Q: How does the starting design, an 84-residue minibinder, sit on its target, a flavodoxin-like domain-containing protein from Chloroflexota?

Target: MKKVLVTYITHSGTTRDVAEAIAEEISKTGFEAQVFELAEVKSTNDFDAVVIGAPMIIGWHRSALNYLNTHKADLASKPMALFLTAMSLTESPSPEMQGVDLHIDQKLITPPQKPGRFSFKESFTTLKHYLAPVLKAAPTSLKALAFFGGRLDIYRLKWFDALFVMLVVGAKPGEKRNWPDIRAWGASLPALLKLDEK

Starting binder: SEEEIEESIEERREEVLRLLEDEDVTLEEVAQVASNAFWDLYDEMREALESGEINEEEVLRLFARLVVMREAIMEAIYDKFFKN

Modelled complex:
């Protein structure tokens, strides 16, 4: 029986909810899926595949990147997938994906204000800007990466994080999660991770 | 301490502004360095608050310094890459 770890980093519960939905979809396909916050995961030895989710709007992906770099050898021994939640994504050329399947929630994509040219603000929300650090940290076992809409609700954040987001980052609150899209990707993961194979 | 973090803020601000003096630097490179600077400062402040090294009043003053830093950096980036 193949077992899948679905692990996440969250500060407001947004990424936890997404991880739980993905795990439910994996379980419906006949595999065991277990959900843990990333800080609780000391080892992946008991799992045949790993899914890691992190938000892209605050600094949470930095902790996921640190985990990838610190545990790269362990993670390289089994297929893995990543999912990232963001509040905006400017339509932009994909970076070199090195064979990784890339899924993007089409409802998240916004065309640039001027064709063929990114504004100052838009340059911070391109695929290249988001993915370059992720692809650099990723082990060769990465098979799939998904971009979903996230949620930013300042009332669910600790006061320190809420102030940082509002005053320094300047991000706007909102709800961008596309649950049918998230669940469809979760259902596709056994195939993407080749869990029916050896 | 608050004083050490204020020094870190000034150091990272100067780092980004110096990078902008390089005629060959790209917007993508500056954006990455600036982003890393703010998240490193976030980590430093959060750790100091959680350990009790700084208190809530000190955190509020440091956030004001971060806002000033952000404004200076964004203006400098705009002037280099987007003005005209």
């Amino acid at each position: 029986m193949k077992k899948v770890l679905v692990t996440y980093i969250t500060h407001s519960g947004t990424t936890r909810d997404v991880a739980e939905a993905i795990a439910e979809e994996i379980s419906k396909t006949g595999f065991e899926a277990q959900v843990f916050e990333l800080a609780e995961v000391k080892s992946t030895n008991d799992f045949d595949a790993v899914v890691i989710g992190a938000p892209m709007i605050i600094g949470w992906h930095r902790s996921a990147l640190n985990y990838l770099n610190t545990h790269k050898a362990d993670l390289a021994s089994k297929p893995m997938a990543l999912f990232l939640t963001a509040m905006s994504l400017t339509e932009s050329p994909s970076p070199e994906m090195q064979g990784v399947d890339l899924h993007i929630d089409q409802k998240l994509i916004t065309p640039p204000q001027k064709p063929g040219r990114f504004s100052f603000k838009e340059s911070f929300t391109t695929l290249k800007h988001y993915l370059a650090p992720v692809l650099k940290a990723a082990p060769t076992s990465l098979k799939a990466l998904a971009f979903f809409g996230g949620r930013l609700d300042i009332y669910r954040l600790k006061w320190f994080d809420a102030l940082f987001v509002m005053l320094v980052v300047g991000a706007k609150p909102g709800e961008k999660r596309n649950w049918p899209d998230i669940r469809a990707w979760g259902a596709s993961l056994p195939a993407l991770l080749k869990l029916d194979e050896k | 301490s608050e004083e050490e973090i204020e020094e870190s803020i000034e150091e990272r601000r100067e780092e980004v502004l110096r990078l902008l003096e390089d005629e060959d630097v790209t917007l993508e490179e500056v954006a990455q360095v600036a982003s890393n600077a703010f998240w490193d400062l976030y980590d430093e402040m959060r750790e100091a608050l959680e350990s009790g090294e700084i208190n809530e009043e000190e955190v509020l003053r440091l956030f004001a310094r971060l806002v000033v830093m952000r404004e200076a950096i964004m203006e400098a980036i705009y002037d280099k890459f987007f003005k005209n």

A: Its second and third helices lie across a largely hydrophobic surface. Binder Tyr42, Met45 and Phe63 gather around target Phe160, while binder Leu27, Ala31 and Met74 meet target Ser123, Phe124 and Phe120, respectively. Binder Asp40 forms a salt bridge with target Arg62. All structures and binding outcomes here are computed, not measured.

Q: Taking that as the reference, does mutating the binder with Ala31→Leu/Leu49→His leave the target bound more firmly?

A: Yes, more firmly, by prediction. On the second helix, Leu31 keeps alanine's contact with target Phe124 and also reaches Ser123. His49 packs against target Trp159 and Phe160, as leucine did. Binder Glu28 and Ser35 gain hydrogen bonds to target His129. Better filling at 31 may help, though neither mutation is isolated. This variant becomes the reference.

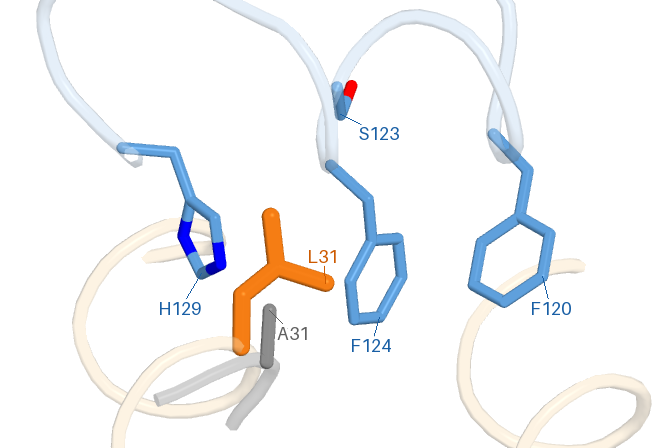
Ala31→Leu near target Ser123 and Phe124, with the old side chain gray, the new one orange and target residues blue. Throughout, dashed lines are the polar contacts of just the one model drawn; the text goes by what most predictions agree on, which may be fewer bonds.

Q: Would you expect Glu28→Met to loosen the binder's hold?

A: Yes, the predicted hold loosens greatly. Methionine still lies against target Lys128 and His129 and adds Ala132, but glutamate's hydrogen bond to His129 goes, as does binder Ser35's. Extra packing apparently cannot replace those polar contacts.

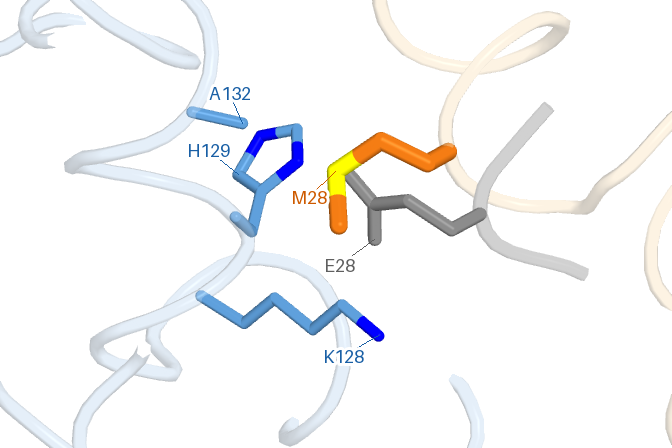
Glu28→Met beside target Lys128, His129 and Ala132.

Q: Is the Phe38→His/Arg46→Asn variant predicted to be the better binder?

A: No, far worse. In the reference, these second-helix residues rest on target Val168 and Phe160, respectively. Shorter polar replacements may cover that nonpolar surface poorly, but the variant has no reliable modelled placement, so the cause is unclear.

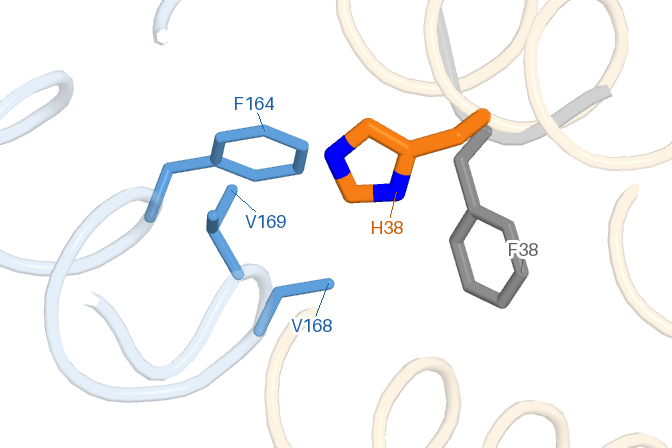
Phe38→His overlaid on the reference pose, near target Phe164 and Val168.

Q: Is Leu31→Ala/Phe82→Ile expected to increase affinity?

A: No, a decrease is expected. Ala31 only grazes target Phe124 and His129, and binder Glu28 loses His129. Near the binder's C-terminus, Ile82 trades packing on target Ser119 and Phe120 for a backbone hydrogen bond to Arg117. The loss fits a benefit from leucine at 31, but either mutation could contribute.

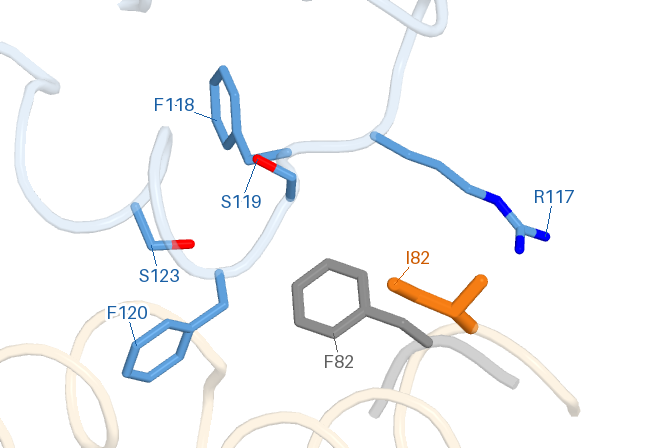
Phe82→Ile near target Arg117, Ser119 and Phe120.

Q: Is Phe38→Ile bad news for binding?

A: No, the prediction is neutral. Isoleucine packs against target Phe164 instead of Val168, so an aromatic ring seems dispensable here. The reference stays.

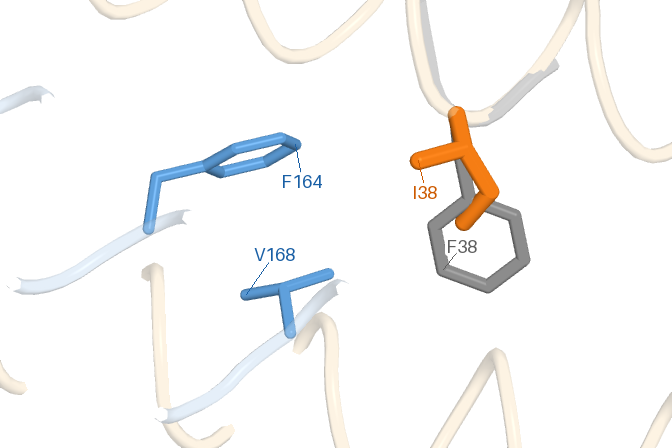
Phe38→Ile beside target Phe164 and Val168.

Q: Does Glu28→Leu/Leu66→Phe retain less affinity than the reference?

A: Yes, far less is predicted. Leu28 touches target His129 but cannot hydrogen-bond to it, and leaves Lys128. On the third helix, Phe66 keeps leucine's partners, target Phe164 and Val168, while binder Arg70 loses its bond to target Leu167. Losing glutamate is a plausible cause, though the bulkier ring may also disturb its neighbors.

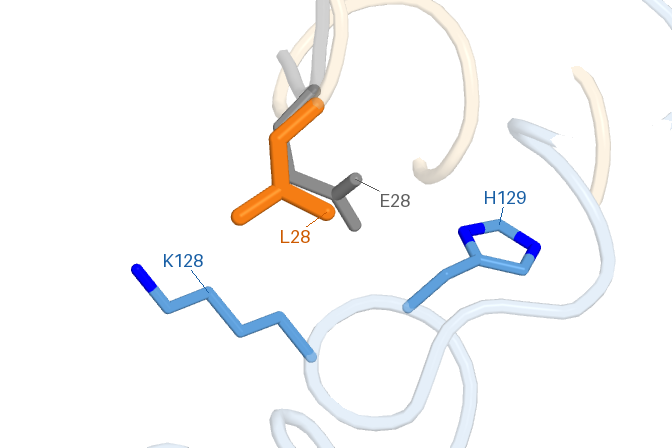
Glu28→Leu beside target Lys128 and His129.

Q: Does Arg70→Met leave the target bound more firmly?

A: No, much less firmly in the prediction. From the third helix, arginine hydrogen-bonds to the backbone of target Leu167 and Val168. Methionine's side chain cannot donate such bonds, and no trustworthy pose emerges, suggesting that arginine anchors this region.

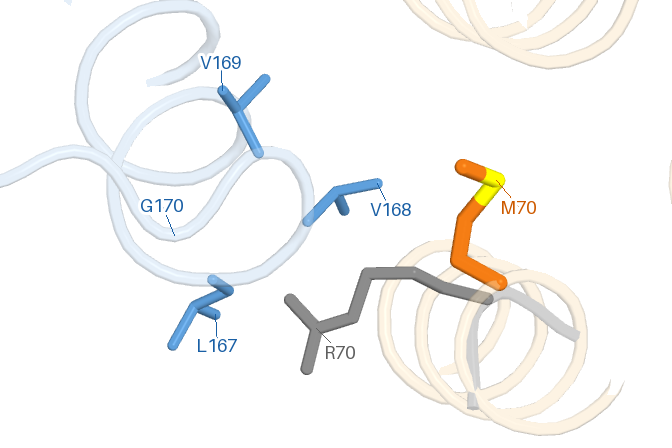
Arg70→Met overlaid on the reference pose, near target Leu167 and Val168.

Q: Would you expect Glu28→Gln/Phe38→Arg to loosen the hold?

A: Yes, it is predicted to loosen. Gln28 hydrogen-bonds to target Lys128 instead of His129, and binder Ser35 also loses His129. Arg38 packs against target Phe164 and Val168, bringing charge to a nonpolar patch. Either change could be costly.

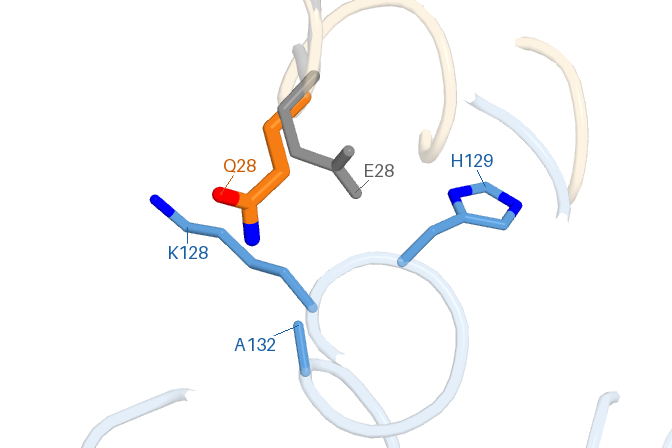
Glu28→Gln near target Lys128 and His129.

Q: Is Leu66→Tyr/Arg70→Tyr predicted to make the better binder?

A: No, a far worse one. Large rings replace leucine, which packed on target Phe164 and Val168, and the backbone-binding arginine. The model cannot place this variant with confidence, but removing Arg70 was already damaging by itself.

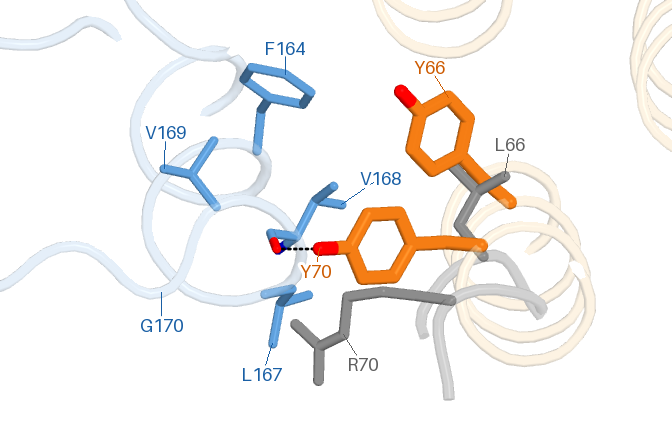
Leu66→Tyr and Arg70→Tyr near target Phe164, Leu167 and Val168.

Q: Is Glu28→Val/Arg46→Lys expected to increase affinity?

A: No, a large decrease is expected. Lys46 keeps target Phe160 and adds a salt bridge to Asp161. Val28, however, touches only target Lys128, and binder positions 28, 32 and 35 all lose hydrogen bonds to target His129. That lost network is the likelier cause.

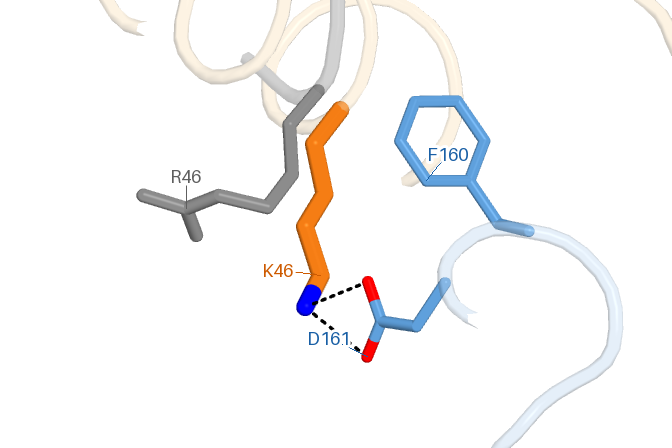
Arg46→Lys beside target Phe160 and Asp161.

Q: Is Leu27→Tyr bad news for binding?

A: No, good news: predicted binding rises. Early in the second helix, leucine only brushes target Ser123, whereas the longer, polar tyrosine hydrogen-bonds to it. Binder Ser35 shifts from target His129 to Phe124, and binder Phe82 leaves target Ser119 and Phe120. The new bond plausibly outweighs those losses, and Tyr27 joins the reference.

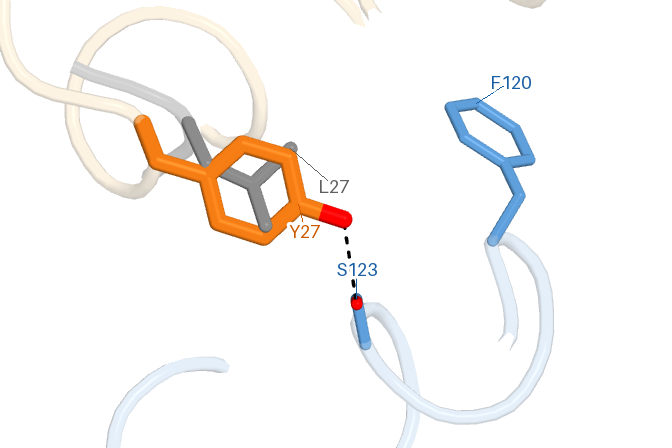
Leu27→Tyr near target Phe120 and Ser123.

Q: Does Arg46→Glu retain less affinity?

A: No, about the same is predicted. Glutamate still packs on target Phe160 but sits near the like-charged Asp161. A new salt bridge between binder Glu50 and target Lys158 may compensate. Arg46 stays.

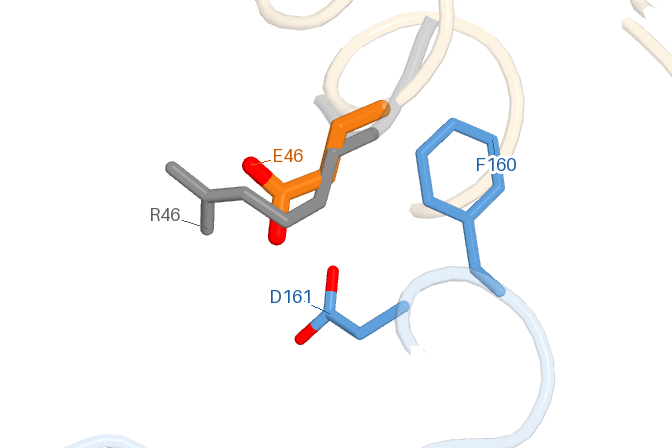
Arg46→Glu beside target Phe160 and Asp161.

Q: Does Tyr42→Asn/Met74→Asp leave the target bound more firmly?

A: No, less firmly, as modelled. Mid-interface, Tyr42 packs against target Ile58, Phe160 and Phe164 and hydrogen-bonds to Asp161; asparagine keeps only Phe164. On the third helix, Asp74 retains target Phe120 and adds a salt bridge to Arg117. Losing the ring probably hurts, though the effects are not separated.

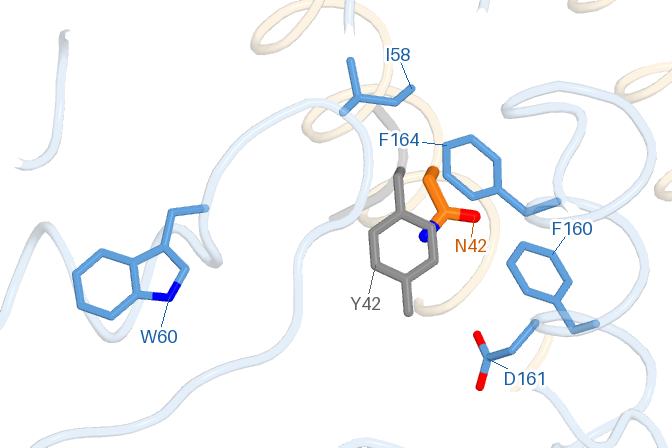
Tyr42→Asn near target Ile58, Phe160, Asp161 and Phe164.

Q: Would you expect Glu11→Ala to loosen the hold?

A: No, the predicted hold is essentially unchanged. Neither side chain at this first-helix position contacts the target consistently. Glu11 stays.

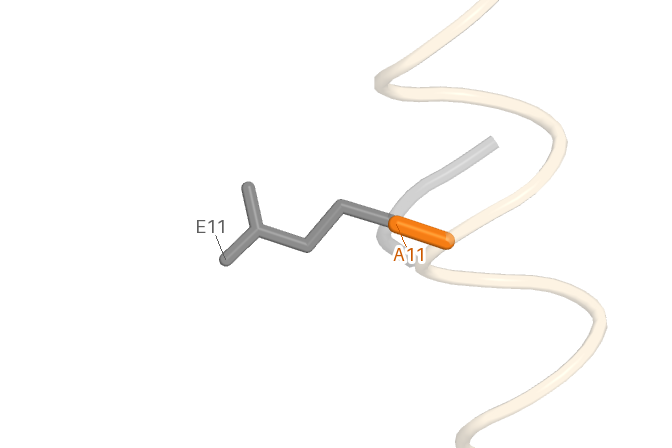
Glu11→Ala, with no target residue close enough to draw.

Q: Is Ala64→Phe/Met74→His predicted to make the better binder?

A: Yes, a better one. Methionine simply packed on target Phe120; His74 packs on Ser119 and Phe120 and hydrogen-bonds to the backbone of Phe118 and Phe120. Position 64, also on the third helix, makes no lasting target contact before or after. Histidine is the likelier contributor, but an indirect effect of Phe64 remains possible. Both enter the reference.

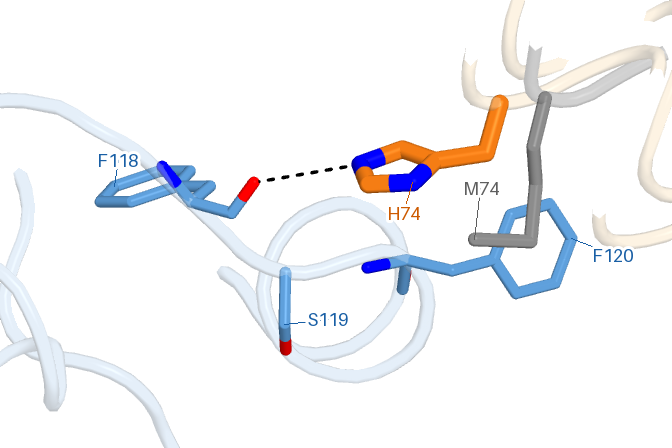
Met74→His beside target Phe118, Ser119 and Phe120.

Q: Is Ser35→Gly/Phe38→Leu expected to increase affinity?

A: No, little change is expected. Glycine gives up serine's packing on target Phe124, while Leu38 keeps the ring's current partner, target Phe120, and adds Ile58. These effects may cancel. Neither mutation is kept.

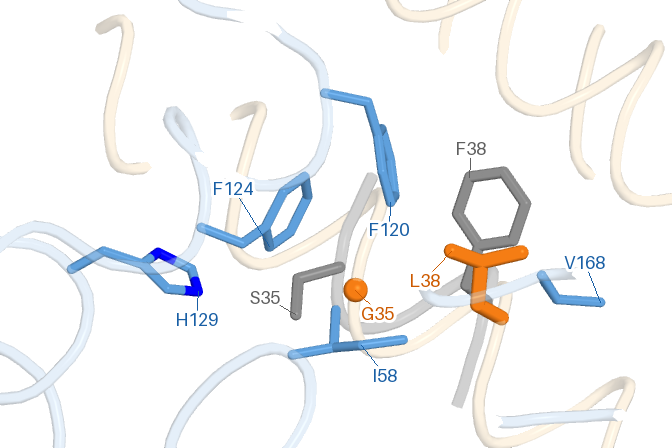
Ser35→Gly and Phe38→Leu near target Ile58, Phe120 and Phe124.

Q: Is Leu20→Val/Leu60→Val bad news for binding?

A: No, it is computed to be neutral. Position 20, on the first helix, has no regular target partner. On the third, Val60 trades glancing contacts with target Leu163 and Leu167 for packing on Trp159, apparently an even exchange. Both leucines stay.

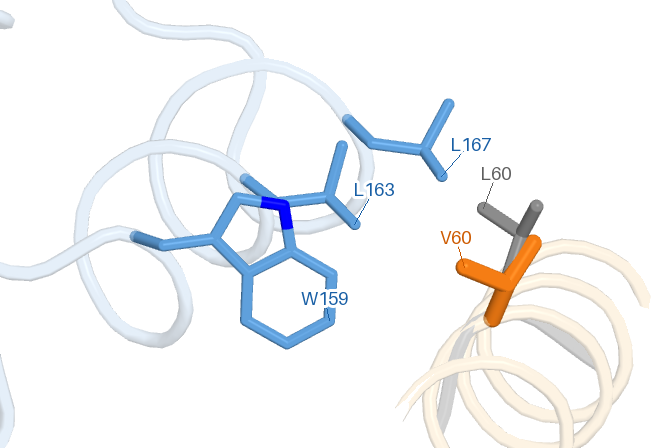
Leu60→Val near target Trp159, Leu163 and Leu167.

Q: Does Gln32→Thr/Met45→Phe retain less affinity?

A: Yes, less is predicted. On the second helix, Gln32 hydrogen-bonds to both the backbone and side chain of target His129. The shorter threonine scarcely reaches it, and binder Glu28 loses it too. Phe45 packs on target Phe160 as methionine did, so position 32 is the stronger suspect.

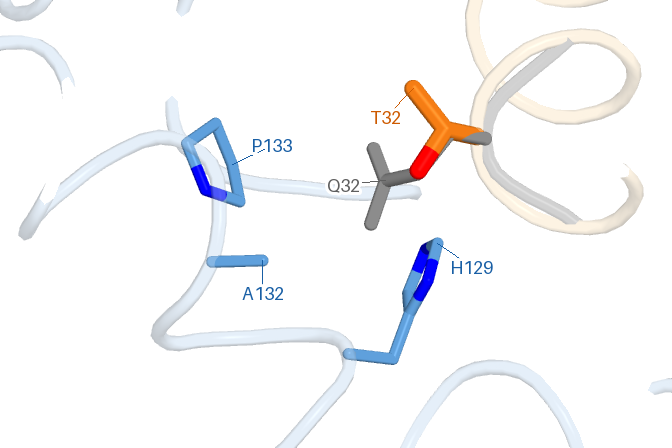
Gln32→Thr near target His129, Ala132 and Pro133.

Q: Which design is best overall?

A: The one carrying Leu27→Tyr/Ala31→Leu/Leu49→His/Ala64→Phe/Met74→His. It is predicted to bind far better than the start, with a confidently modelled interface.

Final binder: SEEEIEESIEERREEVLRLLEDEDVTYEEVLQVASNAFWDLYDEMREAHESGEINEEEVLRLFFRLVVMREAIHEAIYDKFFKN

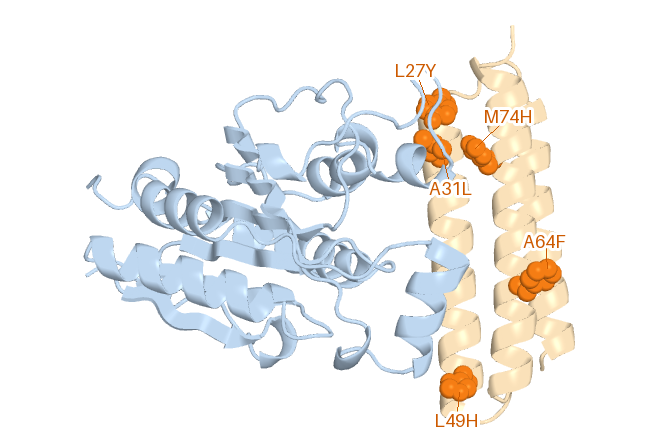
The final complex, with the target pale blue, the binder pale orange and side chains that differ from the start as orange spheres.

Q: What does this target want from a binder?

A: The predictions favor hydrophobic packing bordered by well-placed hydrogen bonds. Binder Trp39, Tyr42, Met45 and Phe63 cover the patch around target Ile58, Phe160 and Phe164, and Leu31 covers target Phe124. Binder Asp40 pairs with target Arg62, though it, Trp39 and Phe63 are never varied.

The favored polar partners are binder Glu28 and Gln32 for target His129, Tyr27 for target Ser123, Arg70 for the target backbone at Val168, and probably His74 for the backbone at Phe118 and Phe120. Binder position 38 accepts several hydrophobic side chains, and 46 tolerates charge reversal.

The predictions most clearly disfavor nonpolar replacements for Glu28 or Arg70. Paired mutations also caution against shrinking Leu31, Gln32 or Tyr42, putting polar residues at 38, or placing rings at 66.